The binder covered a mostly helical surface of a core-binding (CB) domain-containing protein from Acinetobacter, where exposed nonpolar side chains lay among charged ones, with loops along the edge. The binder was a 69-residue miniprotein with three helices. All structures and binding effects described here were computed, and only experiments could confirm them.

The target, possibly one domain of a longer protein: MKLPKAIKRGDSWRICVNFNNKRHTSTHDTEKQATEWAARKLIELKDADKNKDNNQLPQHTYKEAIEYYMAHVTPKKKGARWETLRYKKLLRENVDLVNTYLEDLKPIQFSQFRDKRLKEVTSTSVNREMELLSAVLHHAIRELGWLRAPYDYC

The starting binder: GGLSGFERFMAMLMLREIARELGIDYSSEEFEARLDELREEVREYVRNPESKEETYARMREYLERRNRQ

The two are predicted to dock like this:
């Protein structure tokens, strides 16, 4: 295993760690700091990879995320009753989507949801439904850690 | 000119996939900037999901190039 080399960018040093076909980049004040970060990051990634192989990231469905949101977030909002009813309708009418594991969600599933709903309701109503679905997903990312974000650092 | 709510939601899912493939760790601010820069690719995919391979290839190449700079 070879550590990557830092590249000077003006007054700072940039370095990229590749692990399992994924790149992790960081910028530091000195070449030594960049190299030390890369070494620690590789150790962190190898440890996380072992934990993944040992079966440990809990898998949550969209349904579980929606139900959590209805139980813990929606009650604190103005209009909580209406939002709860709307989420219950989404759960009832979109069984395949809501039983999808969060990590397996794909953009095509939402394109298909949109196209189907536009045949039944106005675009304003579809936009509202997409806002409800989006809020749950963002909460699962930012507050619960049930879905990994595309951004991650201290 | 910005992305609709649906398009932004789709962009988040698309960029999550690509950033994870490339191992890029964005700040929230950097991520939002990349969303804005790729809005036309997101719109193209939203309008025509069959374009996934071409659209993702362009987005991946852009993000990889941007990250090297």
């Amino acid at each position: 295993m070879k550590l990557p080399k830092a590249i000077k960018r003006g007054d700072s040093w940039r370095i990229c760690v590749n692990f399992n076909n994924k790149r992790h980049t960081s910028t530091h004040d000195t070449e030594k700091q960049a190299t030390e970060w890369a070494a620690r990051k590789l150790i962190e990634l190898k440890d996380a990879d072992k934990n993944k192989d040992n079966n440990q990231l809990p898998q949550h469905t969209y349904k579980e995320a929606i139900e959590y949101y209805m139980a813990h977030v929606t009650p604190k909002k103005k209009g909580a009753r209406w939002e709860t009813l709307r989420y219950k309708k989404l759960l009832r009418e979109n069984v395949d989507l809501v039983n999808t594991y969060l990590e397996d969600l794909k953009p095509i599933q939402f394109s298909q949801f949109r196209d189907k709903r536009l045949k039944e309701v106005t675009s304003t109503s579809v936009n509202r439904e997409m806002e409800l679905l989006s809020a749950v997903l963002h909460h699962a990312i930012r507050e619960l850690g049930w879905l990994r974000a595309p951004y991650d650092y201290c | 000119g910005g992305l609709s709510g649906f398009e932004r939601f789709m962009a988040m899912l698309m960029l999550r996939e690509i950033a994870r493939e490339l191992g890029i760790d964005y700040s929230s601010e950097e991520f939002e900037a990349r969303l804005d820069e790729l809005r036309e690719e997101v719109r193209e995919y939203v309008r025509n999901p069959e374009s996934k391979e071409e659209t993702y290839a362009r987005m991946r190449e852009y993000l990889e190039r941007r990250n090297r700079q």

Each trial altered the reference, meaning the best design up to that point, and was judged against it.

Trial 1 made the change S28E in the binder's second helix, where the serine rested against target Y151. The variant ranked about the same and was not kept. The glutamate still touched Y151 and added a salt bridge to target R142. An exposed ion pair often barely repays the cost of displacing water, which may be why it brought no advantage.

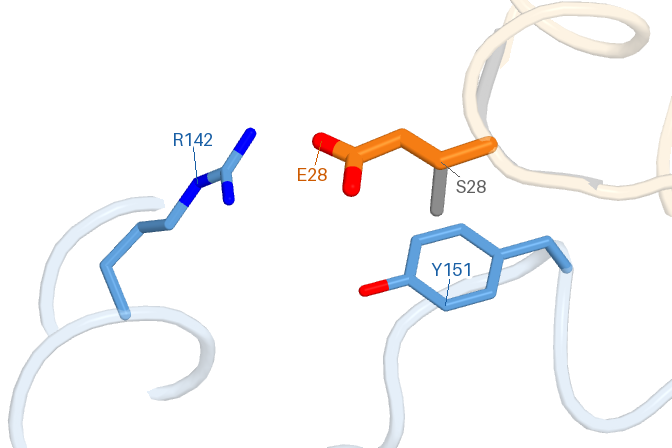
S28E near target R142 and Y151, with the old side chain in gray, the new one in orange and target residues in blue. In every panel, a dashed line is a polar contact in that particular model; only those that persist from model to model count as bonds in the text.

Trial 2 combined M10H and R16M in the first helix. M10 lay on target P107, while R16 formed a salt bridge with target E103 and leaned on L147 and P150. The predicted loss was large, and the binder could no longer be placed reliably. A nonpolar contact had become more polar and a charge had disappeared, so either change could have been responsible.

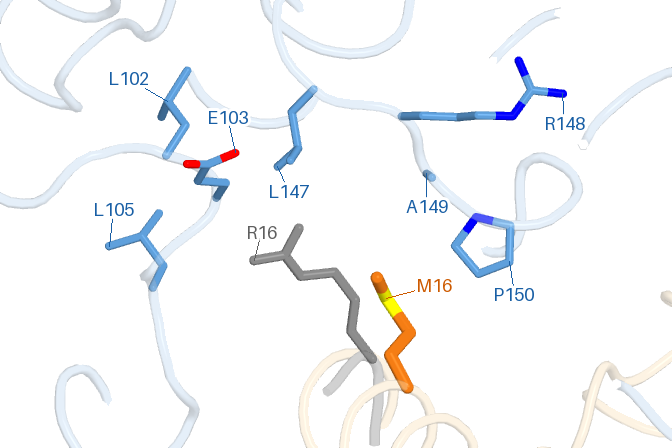
R16M with nearby target residues, including E103, L147 and P150.

In trial 3, R16K was paired with Y45A, replacing the arginine that bridged to target E103 and a second-helix tyrosine that touched target P107. This design ranked far worse, with no dependable binding geometry. Lysine keeps the charge but lacks arginine's broad hydrogen-bonding head, and alanine removes the whole ring. Their effects could not be separated.

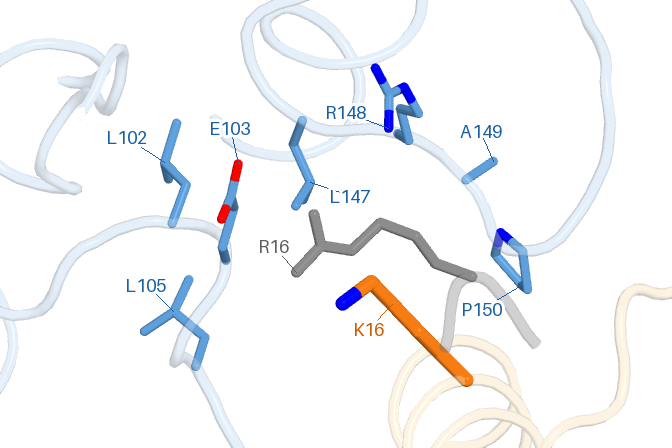
R16K beside target E103, L105, L147 and P150.

Trial 4 tested R16Q alone, again at the residue that met target E103, L147 and P150. The modelled interaction got weaker. The binder's placement was too uncertain to read new contacts, but the result implicated position 16 directly. Glutamine can donate hydrogen bonds, so the missing ingredient was probably arginine's reach, charge or shape.

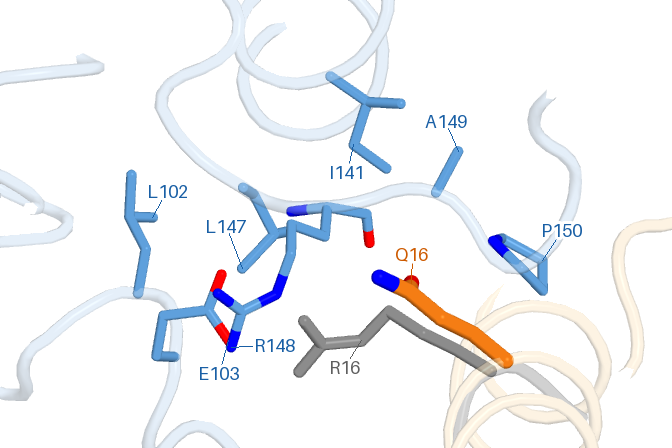
R16Q laid onto the earlier pose, near target E103, L147 and P150.

Trial 5 brought together M10D, at the methionine on target P107, and E30M, at a second-helix glutamate with no lasting target contact. The modelled interface deteriorated sharply, and no trustworthy pose emerged. Aspartate was the likelier culprit, since a short, charged side chain suits neither a proline face nor the middle of a helix, though it was not tested alone.

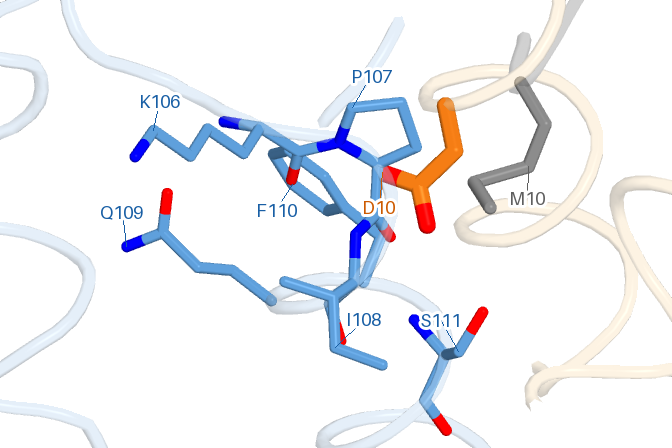
M10D laid onto the earlier pose, near target P107 and F110.

Trial 6 introduced K52R in the third helix, where the lysine had no consistent partner on the target. The result was a predicted gain, and this design became the reference. The arginine lay against target I108 and S111 and formed a salt bridge with D115. Elsewhere, binder M10 reached target F110 and binder E17 paired with target K106, although binder R16 left target L147 and binder R47 came near the like-charged target R114. With the charge unchanged, arginine's extra reach and flat head probably gave the third helix a foothold.

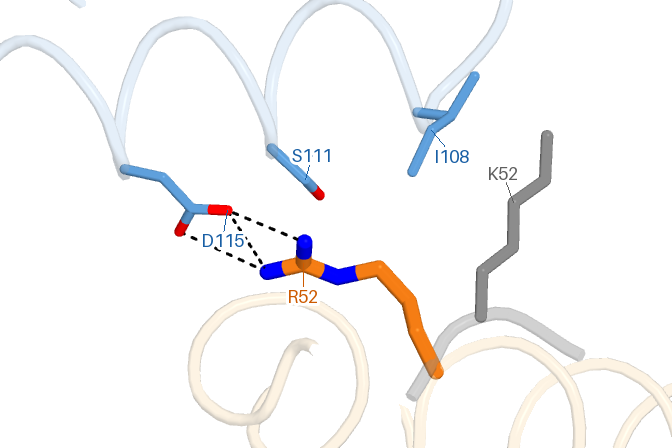
K52R with target I108, S111 and D115.

In trial 7, V46M lengthened a second-helix residue that sat against target R114. The ranking hardly moved, so the valine stayed. The side-chain contact gave way to a backbone hydrogen bond with R114. Binder D25 picked up target W37 and K41, while the bridge from binder E17 to target K106 disappeared. These exchanges may simply have cancelled.

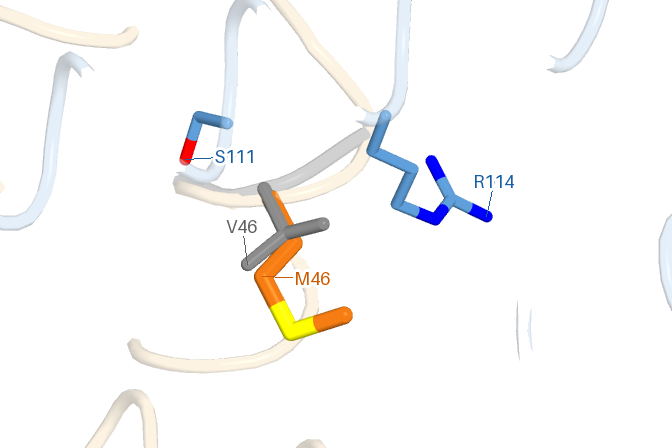
V46M next to target S111 and R114.

Trial 8 made the change S27T in a binder loop, where the serine only grazed target Y151 and D152. There was no appreciable predicted gain or loss, and the reference stood. Threonine just brushed Y151, and binder R47 was no longer close to target R114. An extra methyl group at the rim probably had little to bury.

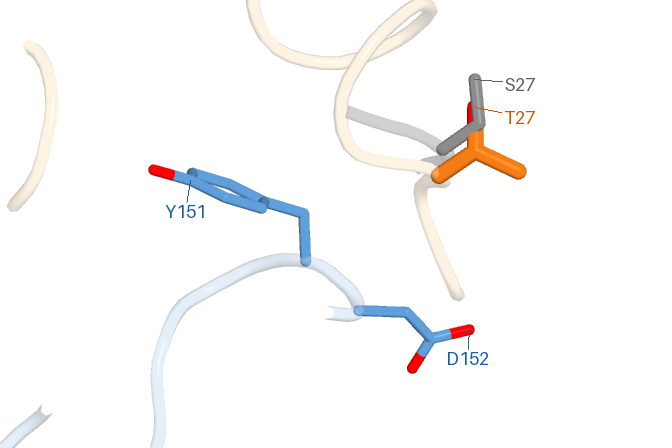
S27T alongside target Y151 and D152.

Trial 9 returned to position 16 with R16H. In the current reference, this arginine hydrogen-bonded to the backbone of target L105 and touched P150. The variant ranked worse. Histidine retained P150 but not the hydrogen bond, the binder shifted, and binder R20 lost its salt bridge to target E103. As with glutamine, a shorter, largely neutral side chain seemed unable to hold this polar edge.

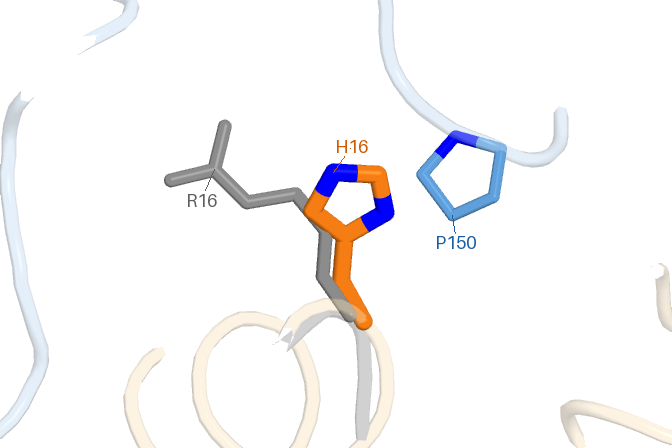
R16H against target P150.

Trial 10 tested F6W near the start of the first helix, where the phenylalanine lay on target M130. The modelled interaction got much stronger, and the change was carried forward. Tryptophan spread across target R114, N127, M130 and E131, with a backbone hydrogen bond to E131. Binder R8 also reached target Y153, while a few contacts around target P150 and Y151 lapsed. The larger ring probably covered surface that phenylalanine had left open, and an indole suits such a mixture of nonpolar and polar neighbors.

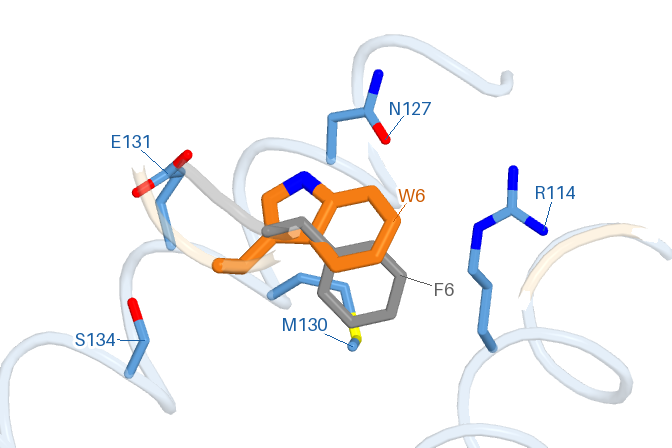
F6W among target R114, N127, M130, E131 and S134.

In trial 11, R52T replaced the arginine that rested on target S111 and bridged to D115. A large predicted loss followed. Threonine only skimmed target S111 and R114, the binder moved, and binder W6 and V46 both lost their packing against R114. Together with the earlier lysine result, this suggested that the position needed both a long reach and a head group able to engage D115.

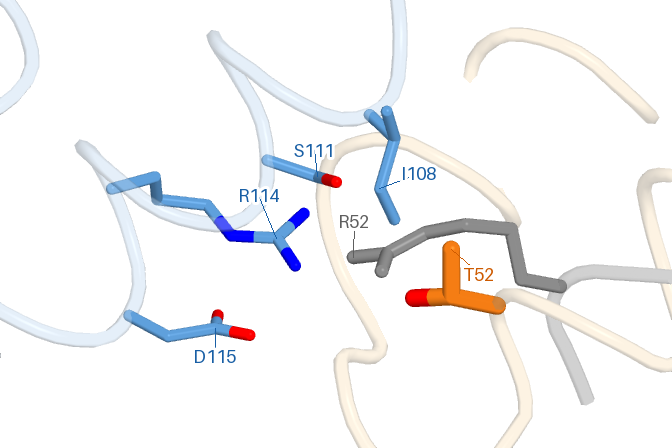
R52T with target I108, S111, R114 and D115.

Trial 12 combined F9V and E32W. F9, in the first helix, sat on target F110, S134 and L137, whereas E32, in the second, made only glancing contact with target Y153. The pair ranked about level with the reference and was set aside. In a shifted pose, valine touched target S134 and H138 and made a backbone hydrogen bond with Y153, while the new tryptophan lay on target P150. Fresh contacts may have offset those lost with the phenylalanine ring, so this did not show that valine alone was harmless.

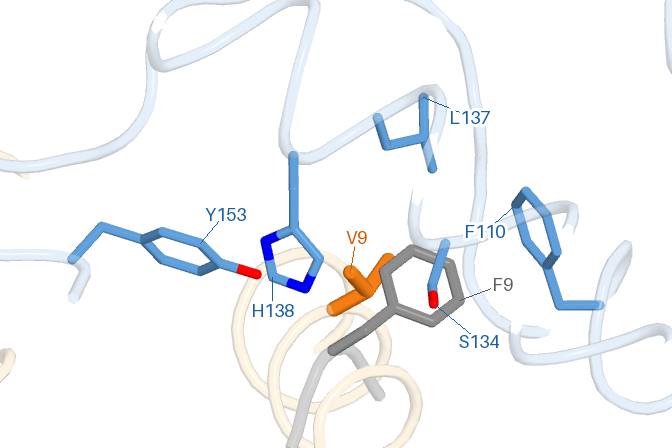
F9V with target F110, S134, L137, H138 and Y153.

Trial 13 paired F9M with M14L, both in the first helix. F9 contacted target F110, S134 and L137, and M14 touched target P107. The modelled interface improved, and both changes entered the reference. Each new residue kept its predecessor's partners. Binder G5 gained a backbone hydrogen bond to target S134, and binder S28 touched target Y151 and hydrogen-bonded to the P150 backbone. A flexible methionine and a compact leucine may have let the helix settle more closely, but neither could be credited separately.

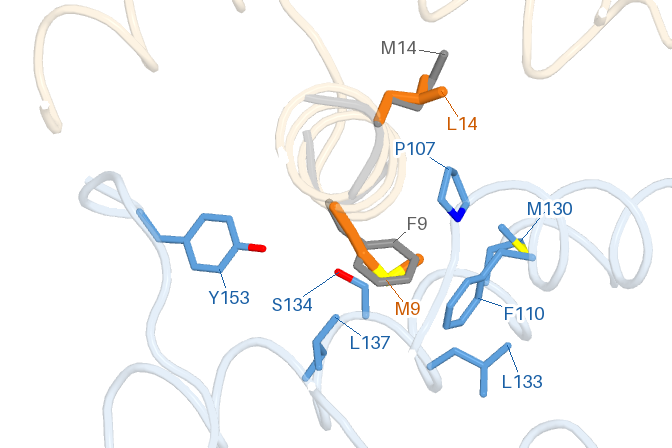
F9M and M14L with target residues including P107, F110, S134 and L137.

In trial 14, L14Y put an aromatic ring where the leucine met target P107. The modelled interaction became much weaker. Tyrosine still touched P107, but the hydrogen bonds from binder G5 to target S134 and from binder S28 to target P150 were gone. Since methionine and leucine had both been accommodated, the rigid, bulkier ring may have disturbed the seating of the helix, though the local contacts did not explain so large a drop.

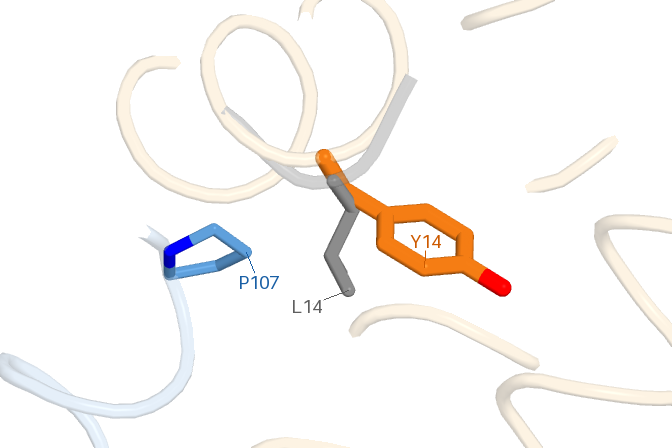
L14Y against target P107.

Trial 15 made the changes L13Q and R16E. L13 lay on target P107 and F110, and R16 bridged to target E103 and hydrogen-bonded to the L105 backbone. The design ranked far worse. Glutamine kept the leucine's neighbors, but glutamate touched only target P150. The binder shifted, and its R20 abandoned target E103 and ended up near the positive K106. A reversed charge beside E103 and an amide on a nonpolar patch were both plausible causes.

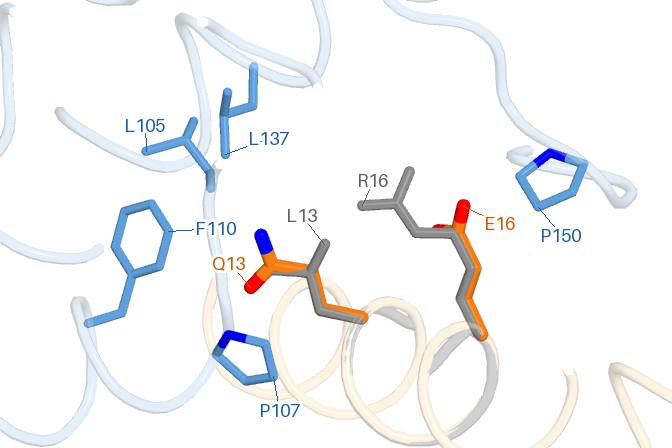
L13Q and R16E with target L105, P107, F110, L137 and P150.

Trial 16 joined D25L, at a loop residue with no persistent target contact, to F31I, at a second-helix residue lying on target P150 and Y151. The modelled interface was essentially no better or worse, and the reference was retained. Leucine barely reached target N18, while isoleucine kept both of the ring's partners. As the pose shifted, the first helix gained nonpolar contacts and binder G5 and S28 lost their hydrogen bonds. An aromatic ring seemed dispensable at position 31, at least in this pairing.

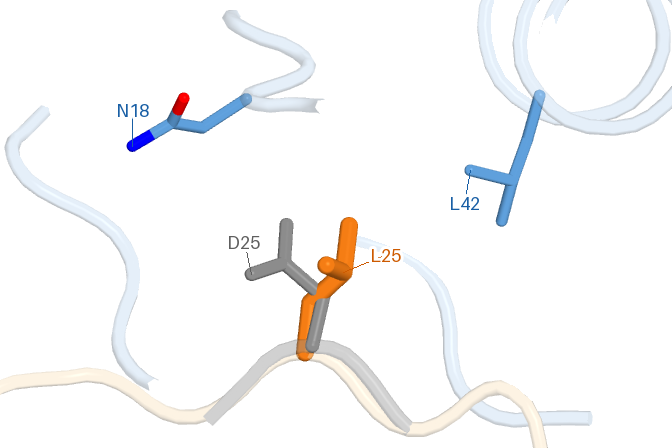
D25L near target N18 and L42.

Trial 17 combined S28F and P49Y. S28 hydrogen-bonded to the backbone of target P150 and touched Y151, while P49, in the third helix, lightly brushed target D115. This brought a predicted loss. The binder shifted, with phenylalanine still on Y151 but unable to make the serine's hydrogen bond, and tyrosine finding no stable partner. Losing that bond or proline's restraint on the backbone could have contributed.

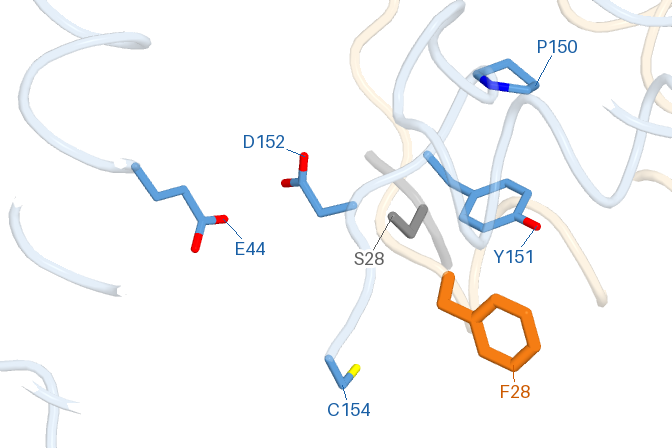
S28F with target residues including P150, Y151 and D152.

The best design overall came from trial 13 and carried F6W, F9M, M14L and K52R. It ranked far better than the starting binder, and its interface was predicted with confidence.

Its sequence: GGLSGWERMMAMLLLREIARELGIDYSSEEFEARLDELREEVREYVRNPESREETYARMREYLERRNRQ

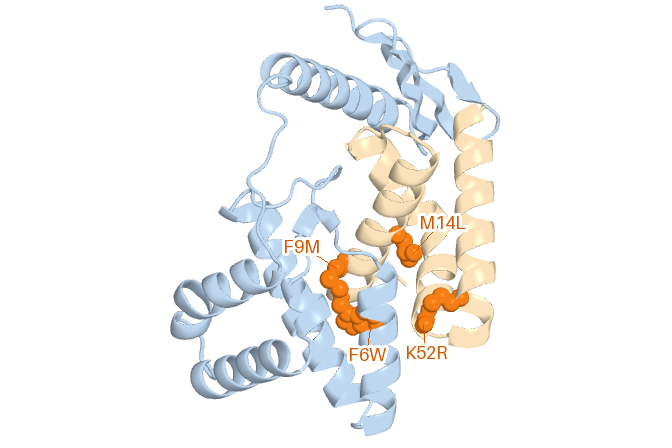
The final complex, with the target pale blue, the binder pale orange and side chains that differ from the start shown as orange spheres.

For this target, the predictions favored a helix presenting a nonpolar face to target P107, F110, M130 and L137. Tryptophan at binder position 6, spanning target R114, M130 and E131, gave the largest predicted gain. Methionines at binder positions 9 and 10 and leucines at 13 and 14 filled out that face. Around it, the models favored arginine at binder position 16, facing target E103 and the L105 backbone, and at 52, reaching target D115. Binder E17 and R20 added salt bridges to target K106 and E103 but were never varied. The rim near target P150 and Y151 appeared more tolerant.

The predictions argued against replacing R16, shortening R52 to threonine or putting tyrosine at binder position 14. Polar residues at binder positions 10 and 13 also looked unfavorable, although they were tried only alongside other changes.